Sequence edits to an antibody Fv modelled against a RelE/ParE family toxin

The target was a type II toxin-antitoxin system RelE/ParE family toxin from Rhodospirillales, possibly a single domain of the full protein. Its site combined a helical face, bearing both charged and nonpolar side chains, with an adjoining strand near the N terminus. The binder was a 229-residue antibody Fv with a heavy chain (HC) and a light chain (LC). All structures and binding outcomes were predictions from modelled interfaces, and none was measured.

Target sequence: MRITFSPAAQTDLEEIGDAIASDNPSRAISFIQEIRQHCDAIVTAPRAAPERNDLAPGLRMLVHGNYLIFYRILDREIRIERVLHGARNILALLG

Starting design: VH: EVQLVESGGGLVQPGGSLRLSCAASGFTLSDYYMHWVRQAPGKGLEWVAKILASAGRTYYADSVKGRFTISADTSKNTAYLQMNSLRAEDTAVYYCSREDPYLLSFYLDYWGQGTLVTVSS VL: DIQMTQSPSSLSASVGDRVTITCRASQDIYNYLAWYQQKPGKAPKLLIYSADRLQSGVPSRFSGSRSGTDFTLTISSLQPEDFATYYCQQGSFFGPYTFGQGTKVEIK

A model of the two together, with the target as the first chain:
């Protein structure tokens, strides 16, 4: 089972990384590495994270610091759907 | 079958300009990061730039920022490298290559055969 | 910027030898490390991605490993077609991508 990142998740990471890089380019790089490493851990227990069917069918959520990682379990992959700062209007952004 | 074919290399004087093309077949170019990587004669590999055309995102090595522009024409399934203000140290074989953006793994799975750019007086 | 220090710069070996090439990253790069083979006058060819994953169509005598910031490419039994230059490469979401200096493997 492999990890993939949706187009929206990539845009999320780019926006987060750009904001970090304005003050700390090195931290923008390490943040993306941390997210990818956290997502790799999903493979060991894909169904351990809480379901958020209230937001969208089949969606699961992980916490990474001040960020939320949303993913789905698909046939041969775990797809990361979004990476969002926890202070944002999550419902509006997942719509 | 994935194929990448570079063209547009040649001899140019310092300060001159050249445009390289990378024609892609066997995949939709705009869904992948397309890269340029160069290799000076007898030297190692140096990354130049990448583009994800579907997202309109470009990134450049510091050595070429402000002088080179990577672009794509999705209707022709072709990436380009516009090289301006060329210097002797830009002399190299220029390869195009691709990266699957959905894997977030940062490796180049297919490469073209390269096109030679010589910057000389 | 992340520096990739590759060693050795060259080595001589015989067919059947076990060959080991090392790459060290100047900082943690997780498993974002690839290995490429390049023969004279040819484009590089991907061998290993994500530090230890073998690319489709690459012989199983090639393997990769990671220990912290140290990465190793191993050829378990060198074949005549394996005489080439090998490069490691790291990458990041925003760039830059950085290659090691290369290791030339020559016939003894």
């Amino acid at each position: 089972m492999r990890i993939t990142f949706s187009p929206a998740a990539q845009t999320d990471l780019e926006e987060i990384g750009d904001a970090i890089a304005s003050d700390n380019p090195s931290r923008a790089i390490s943040f993306i590495q941390e997210i990818r490493q956290h997502c790799d851990a999903i493979v060991t227990a894909p169904r351990a994270a809480p379901e958020r069917n209230d937001l969208a069918p089949g969606l699961r959520m992980l916490v990474h610091g001040n960020y939320l990682i949303f993913y789905r379990i698909l046939d041969r992959e775990i797809r990361i759907e979004r990476v969002l700062h926890g202070a944002r209007n999550i419902l509006a952004l997942l719509g | 079958e994935v194929q990448l074919v570079e063209s547009g290399g040649g001899l140019v004087q310092p300060g001159g300009s050249l445009r390289l093309s990378c024609a892609a077949s066997g995949f939709t170019l705009s869904d992948y990061y397309m890269h340029w990587v160069r290799q000076a004669p007898g030297k190692g590999l140096e990354w130049v730039a990448k583009i994800l055309a579907s997202a309109g995102r470009t990134y450049y090595a510091d050595s070429v920022k402000g002088r080179f522009t990577i672009s794509a024409d999705t209707s022709k399934n072709t990436a380009y490298l516009q090289m301006n203000s060329l210097r002797a140290e830009d002399t190299a074989v220029y390869y195009c290559s691709r990266e699957d953006p959905y894997l977030l793994s940062f490796y180049l799975d297919y490469w073209g055969q390269g096109t030679l750019v010589t910057v000389s007086s | 910027d992340i520096q990739m220090t590759q060693s050795p710069s060259s080595l001589s070996a015989s067919v059947g030898d076990r060959v080991t090439i090392t790459c060290r990253a100047s900082q943690d790069i997780y498993n974002y490390l690839a290995w490429y083979q390049q023969k004279p006058g040819k484009a590089p060819k991907l061998l290993i991605y994500s530090a230890d994953r073998l690319q489709s169509g690459v012989p199983s005598r090639f393997s990769g490993s990671r220990s912290g910031t140290d990465f190793t490419l191993t050829i378990s039994s060198l074949q005549p077609e394996d005489f080439a230059t090998y490069y490691c490469q790291q990458g990041s979401f925003f760039g830059p991508y950085t290659f090691g200096q290369g290791t030339k493997v020559e016939i003894k």

Numbering is sequential along each chain and follows no antibody scheme. Binder residues are prefixed HC or LC, and residues without a prefix belong to the target. In the starting model, CDR-H3 lay along the strand at Phe5 and reached helical Arg36, CDR-H2 met Glu14, and CDR-L1 and CDR-L3 rested on the helices. Each variant was built on the running best and compared with it.

(1) HC p.Tyr102Phe in CDR-H3, together with LC p.Tyr30Ile in CDR-L1, was predicted to impair binding severely. HC Tyr102 had paired backbone to backbone with Phe5 and rested against Pro7. LC Tyr30 had lain against Arg36, Gln37 and Asp40, donating a hydrogen bond to the last. The variant could not be placed reliably on the target. Phenylalanine keeps the ring and backbone of tyrosine, whereas isoleucine loses both ring and hydroxyl, so the LC edit seemed the likelier cause, although neither was tested alone.

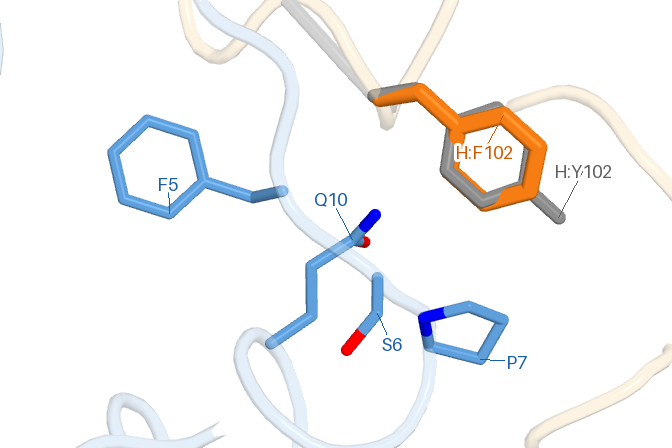
HC p.Tyr102Phe near Phe5, Ser6, Pro7 and Gln10, with the old side chain in gray, the new one in orange and target residues in blue. Dashes in these pictures mark polar contacts in a single prediction; the description keeps to bonds found in a majority of the models.

(2) Combining HC p.Leu104Thr in CDR-H3 with LC p.Gly91Ser in CDR-L3 greatly impaired predicted binding. HC Leu104 had nestled among Phe5, Leu13 and Arg36, bridging the strand and helices, while LC Gly91 had made no consistent contact. No dependable bound arrangement emerged. The shorter, more polar threonine may have underfilled a largely nonpolar recess, or serine may have disturbed a loop shape that required glycine. The starting design was retained.

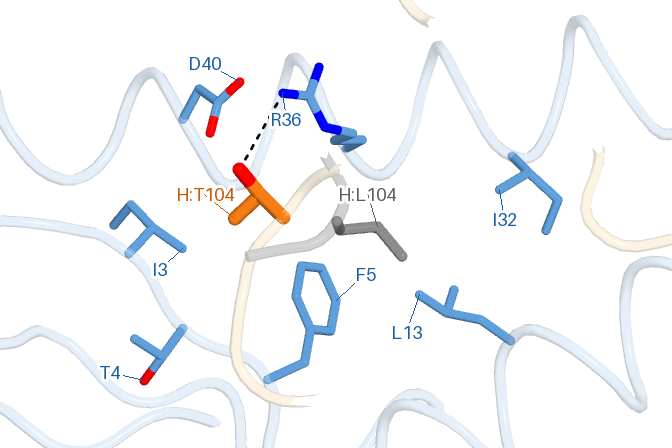
HC p.Leu104Thr with Phe5, Leu13, Ile32 and Arg36 among the surrounding target residues.

(3) The CDR-H2 edit HC p.Arg57Lys left predicted binding essentially unchanged. Arginine had both lain against Glu14 and formed a salt bridge with it. Lysine kept the packing without the bridge, and HC Leu104 gained contact with Ile32. The preserved positive charge may have been sufficient beside this acidic patch, or the new packing may have offset the loss. The edit was not kept.

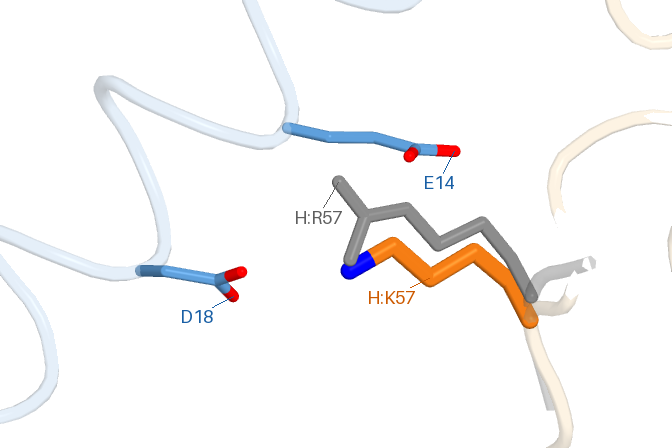
HC p.Arg57Lys beside Glu14 and Asp18.

(4) For LC p.Tyr30Ser in CDR-L1 with LC p.Phe94Met in CDR-L3, the prediction was a large impairment of binding. The tyrosine had covered Arg36, Gln37 and Asp40, and the phenylalanine had lain over Gly17, where the lack of a side chain lets a ring approach the helix closely. The modelling found no trustworthy placement for this variant. Serine retains a hydroxyl but has far less reach than tyrosine. As in variant 1, loss of LC Tyr30 was a plausible cause that could not be separated from the accompanying edit.

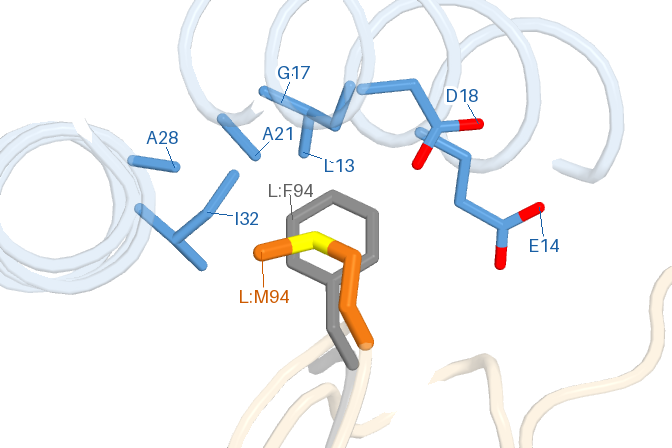
LC p.Phe94Met facing Gly17, with Leu13, Ala21, Ala28 and Ile32 nearby.

(5) On its own, LC p.Phe94Leu was predicted to impair binding. Leucine still touched Gly17, and LC Tyr30 additionally reached Gln33, so no lost contact accounted for the result. A flat ring may have covered the shallow surface around the glycine better than a smaller, branched side chain. The running best remained the starting design.

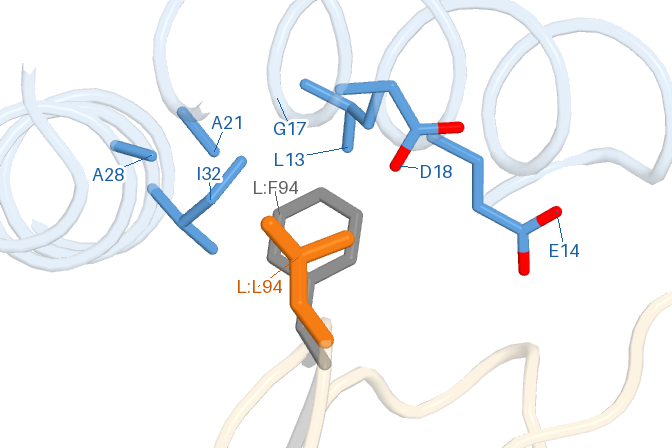
LC p.Phe94Leu near Gly17, Asp18, Ala21 and Ala28.

(6) When HC p.Phe106Tyr in CDR-H3 accompanied LC p.Phe94Leu, predicted binding was about level with the running best. Either ring at HC 106 only grazed Ile32. LC Leu94 moved from Gly17 to Ala21, Pro25 and Ile29, while LC Phe93 left Gln10 and Leu13 for Gly17. LC Ser92 reached Ile29, HC Arg57 gained a salt bridge to Asp18, and HC Leu104 lost its packing against Arg36. Comparison with variant 5 suggested that the tyrosine compensated for the leucine, perhaps indirectly through the repositioning of CDR-L3. Neither edit was carried forward.

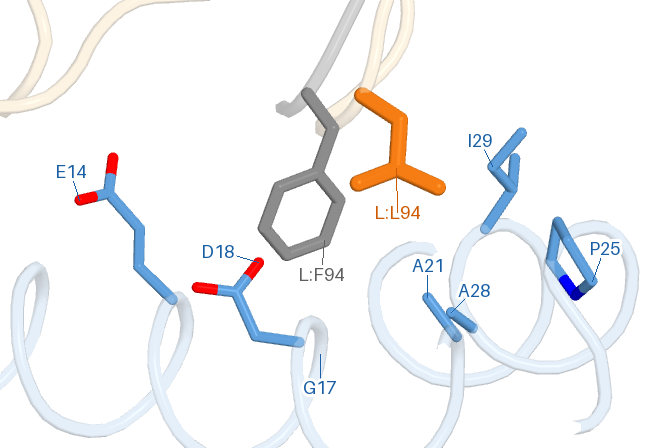
LC p.Phe94Leu with Gly17, Ala21, Pro25 and Ile29 among the target residues shown.

(7) HC p.Leu52Arg in CDR-H2 and HC p.Tyr102Gln in CDR-H3 were together predicted to improve binding. HC Leu52 had had no stable contact, whereas arginine formed a salt bridge with Glu14 and hydrogen bonds to Gln10 and Thr11. HC Gln102 gave up the packing on Pro7 but preserved the backbone pairing with Phe5, which did not require a ring. Nearby, HC Tyr33 hydrogen-bonded to Glu14, HC Arg57 formed a salt bridge with Asp18, and HC Pro101 packed against Gln10 as LC Phe93 withdrew from it. The richer polar network around the acidic helix probably contributed, though the edits were not separated. Both entered the running best.

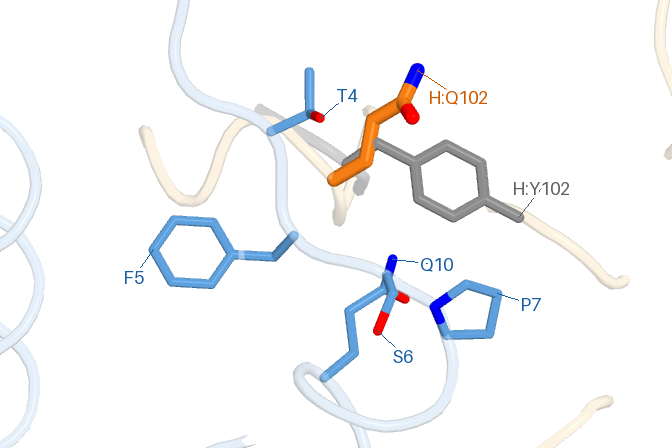
HC p.Tyr102Gln beside Thr4, Phe5, Ser6, Pro7 and Gln10.

(8) LC p.Asp28Trp in CDR-L1 made no appreciable difference to predicted binding. The aspartate had only brushed Gln33, and tryptophan packed against it, while HC Arg52 lost its hydrogen bond to Thr11. A large ring against a polar residue at the edge of the site apparently offered little net gain, and the edit was dropped.

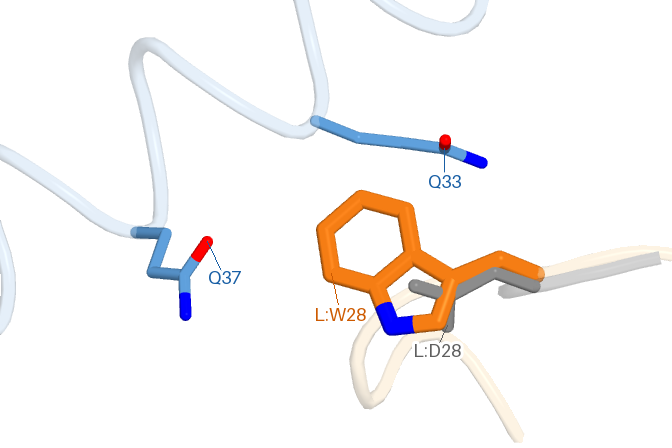
LC p.Asp28Trp near Gln33 and Gln37.

(9) Binding was predicted to be impaired by HC p.Leu104Phe with LC p.Tyr30Arg. At HC 104, phenylalanine kept Phe5 and Leu13 but exchanged Arg36 for Gln10. LC Tyr30, which in the running best packed on Gln37 and hydrogen-bonded to Asp40, gave way to an arginine that lay along Gln33 and Gln37 and hydrogen-bonded to Gln37. Despite its charge, it formed no salt bridge with Asp40. The contacts of LC Tyr32 with Gln33 and of HC Arg52 with Thr11 also disappeared. A poorer fit of the larger ring, loss of the Asp40 bond, or both could have been responsible. Neither edit was retained.

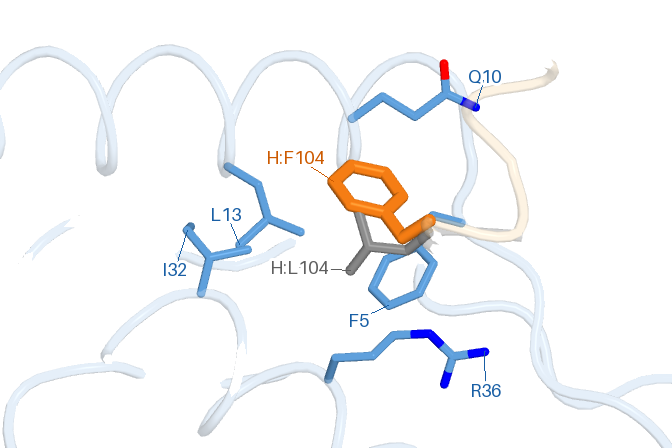
HC p.Leu104Phe among Phe5, Gln10, Leu13, Ile32 and Arg36.

(10) The single CDR-L1 edit LC p.Tyr32Phe improved predicted binding and became part of the running best. Both rings packed against Gln33 and Arg36, so the contacts alone did not explain the gain. The tyrosine hydroxyl had shown no hydrogen bond to the target, and removing it may have avoided the cost of burying an unpartnered polar group.

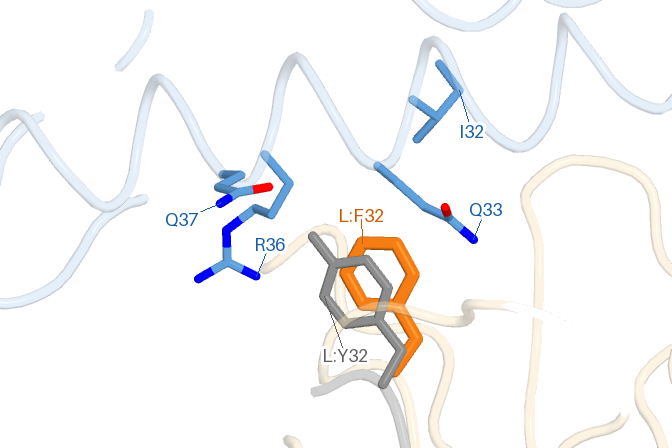
LC p.Tyr32Phe next to Ile32, Gln33, Arg36 and Gln37.

(11) HC p.Leu103Phe in CDR-H3, made with LC p.Asp28Ser, was predicted to improve binding. HC Phe103 kept the backbone hydrogen bond that leucine had made to Arg36 and added packing against Arg2 and Thr4 on the strand. At LC 28, a backbone hydrogen bond to Gln33 was present both before and after the edit. LC Asn31 gained a hydrogen bond to Arg36 and LC Phe32 reached Ile32, although LC Arg53 came close to the similarly charged Arg2. An aromatic ring can stack well against arginine, making the wider strand coverage a plausible explanation, but a contribution from the serine could not be excluded. Both edits were carried forward.

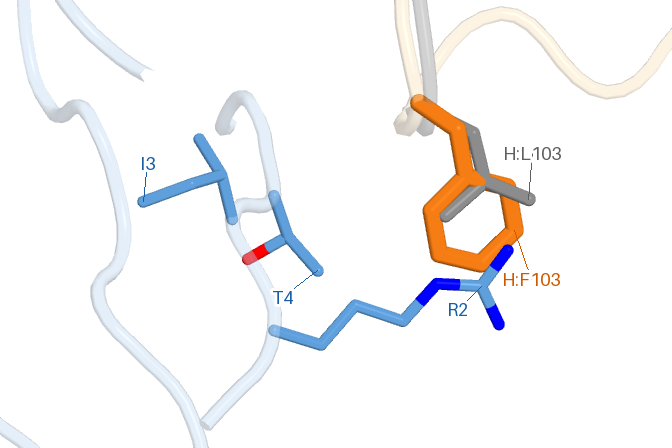
HC p.Leu103Phe alongside Arg2, Ile3 and Thr4.

(12) Predicted binding was impaired when HC p.Ser105Trp in CDR-H3 was paired with LC p.Ser50Tyr in CDR-L2. HC Ser105 had hydrogen-bonded to Arg36, which tryptophan scarcely reached. LC Ser50 had been in marginal contact with Arg36, whereas tyrosine packed against Arg36 and Asp40 and hydrogen-bonded to Asp40. LC Phe94 also gained Ile32. However, HC Leu104 lost its packing on Leu13 and Ile32 and its backbone bond to Arg36. The added bulk appeared to unseat CDR-H3, trading central contacts for peripheral ones, and the pair was discarded.

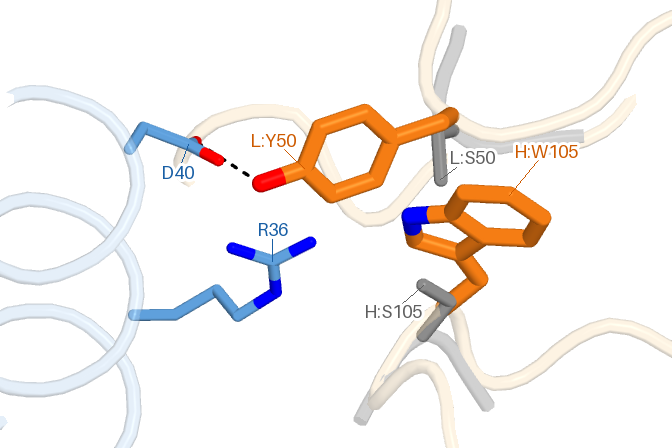
LC p.Ser50Tyr and HC p.Ser105Trp around Arg36 and Asp40.

(13) LC p.Phe32Trp was predicted to impair binding. Tryptophan touched Ile32, Gln33 and Arg36, just as phenylalanine had, but the neighbouring CDR-H3 contacts suffered. The HC Leu104 backbone and HC Ser105 both lost hydrogen bonds to Arg36, and HC Phe106 came away from Ile32. The larger indole probably crowded this junction between the chains. LC Phe32 was kept.

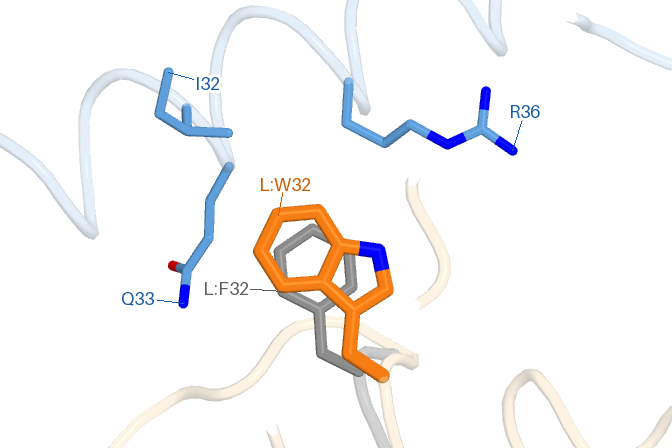
LC p.Phe32Trp against Ile32, Gln33 and Arg36.

(14) With LC p.Arg53Gln in CDR-L2, predicted binding stayed much the same. Glutamine removed the positive charge close to Arg2 but made no lasting contact of its own, and LC Phe32 lost its contact with Ile32. The repulsion may have been mild at this peripheral position, or its relief may have been cancelled by the lost packing. The running best was unchanged.

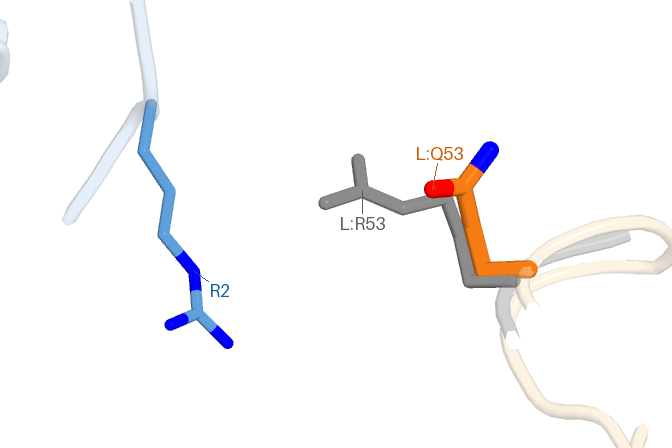
LC p.Arg53Gln near Arg2.

(15) LC p.Phe32Met was roughly neutral for predicted binding and was not adopted. Methionine retained Gln33 and Arg36 but not Ile32, while LC Tyr30 added packing against Asp40. Taken with the tyrosine and tryptophan results, this suggested that the position suited a nonpolar side chain of moderate size, whether aromatic or not.

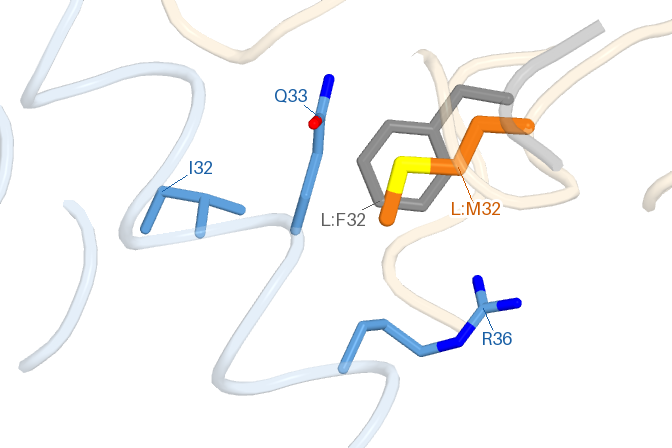
LC p.Phe32Met beside Ile32, Gln33 and Arg36.

The overall best was variant 11, which carried HC p.Leu52Arg, HC p.Tyr102Gln, HC p.Leu103Phe, LC p.Asp28Ser and LC p.Tyr32Phe. Its interface was modelled with confidence, and its predicted binding was greatly improved over that of the starting design.

Final design: VH: EVQLVESGGGLVQPGGSLRLSCAASGFTLSDYYMHWVRQAPGKGLEWVAKIRASAGRTYYADSVKGRFTISADTSKNTAYLQMNSLRAEDTAVYYCSREDPQFLSFYLDYWGQGTLVTVSS VL: DIQMTQSPSSLSASVGDRVTITCRASQSIYNFLAWYQQKPGKAPKLLIYSADRLQSGVPSRFSGSRSGTDFTLTISSLQPEDFATYYCQQGSFFGPYTFGQGTKVEIK

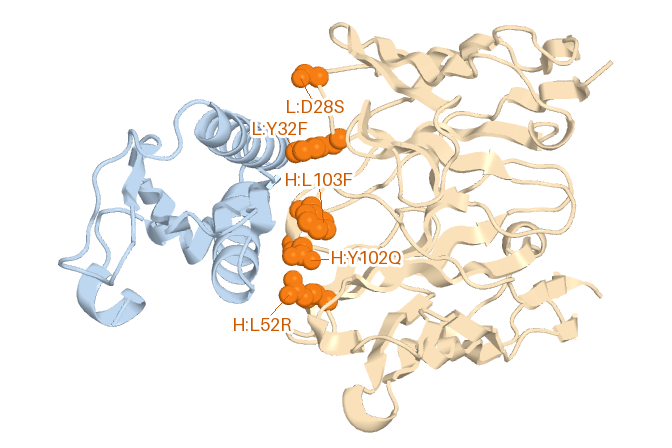
The whole final complex, with the target in pale blue, the binder in pale orange and side chains that differ from the start as orange spheres.

Overall, the predictions favored a CDR-H3 loop seated between the strand and helices. This arrangement had backbone pairing from HC 102 to Phe5, an aromatic ring at HC 103 over Arg2 and Thr4, leucine at HC 104 among Phe5, Leu13, Ile32 and Arg36, and a small hydrogen-bonding residue at HC 105 beside Arg36. At the acidic patch of Glu14 and Asp18, they favored positive charge at HC 52 and HC 57, supported by hydrogen bonds from HC Tyr33 and HC Tyr59. On the light chain, the preferred residues were tyrosine at LC 30 reaching Asp40, phenylalanine or methionine at LC 32, and phenylalanines at LC 93 and LC 94 covering the helical surface around Leu13, Gly17 and Ile32. Several of these preferences rested on paired edits, and the residues at HC 33, HC 59 and LC 93 were never varied.

The predictions argued against extra bulk around Arg36 and against leucine at LC 94 as a lone edit. Every variant that replaced LC Tyr30 or HC Leu104 also fared worse, though always with a second edit present. Adding a ring at LC 28 or removing the charge at LC 53 brought no predicted benefit, so the better designs were those that extended coverage while leaving the CDR-H3 contacts with Phe5 and Arg36 intact.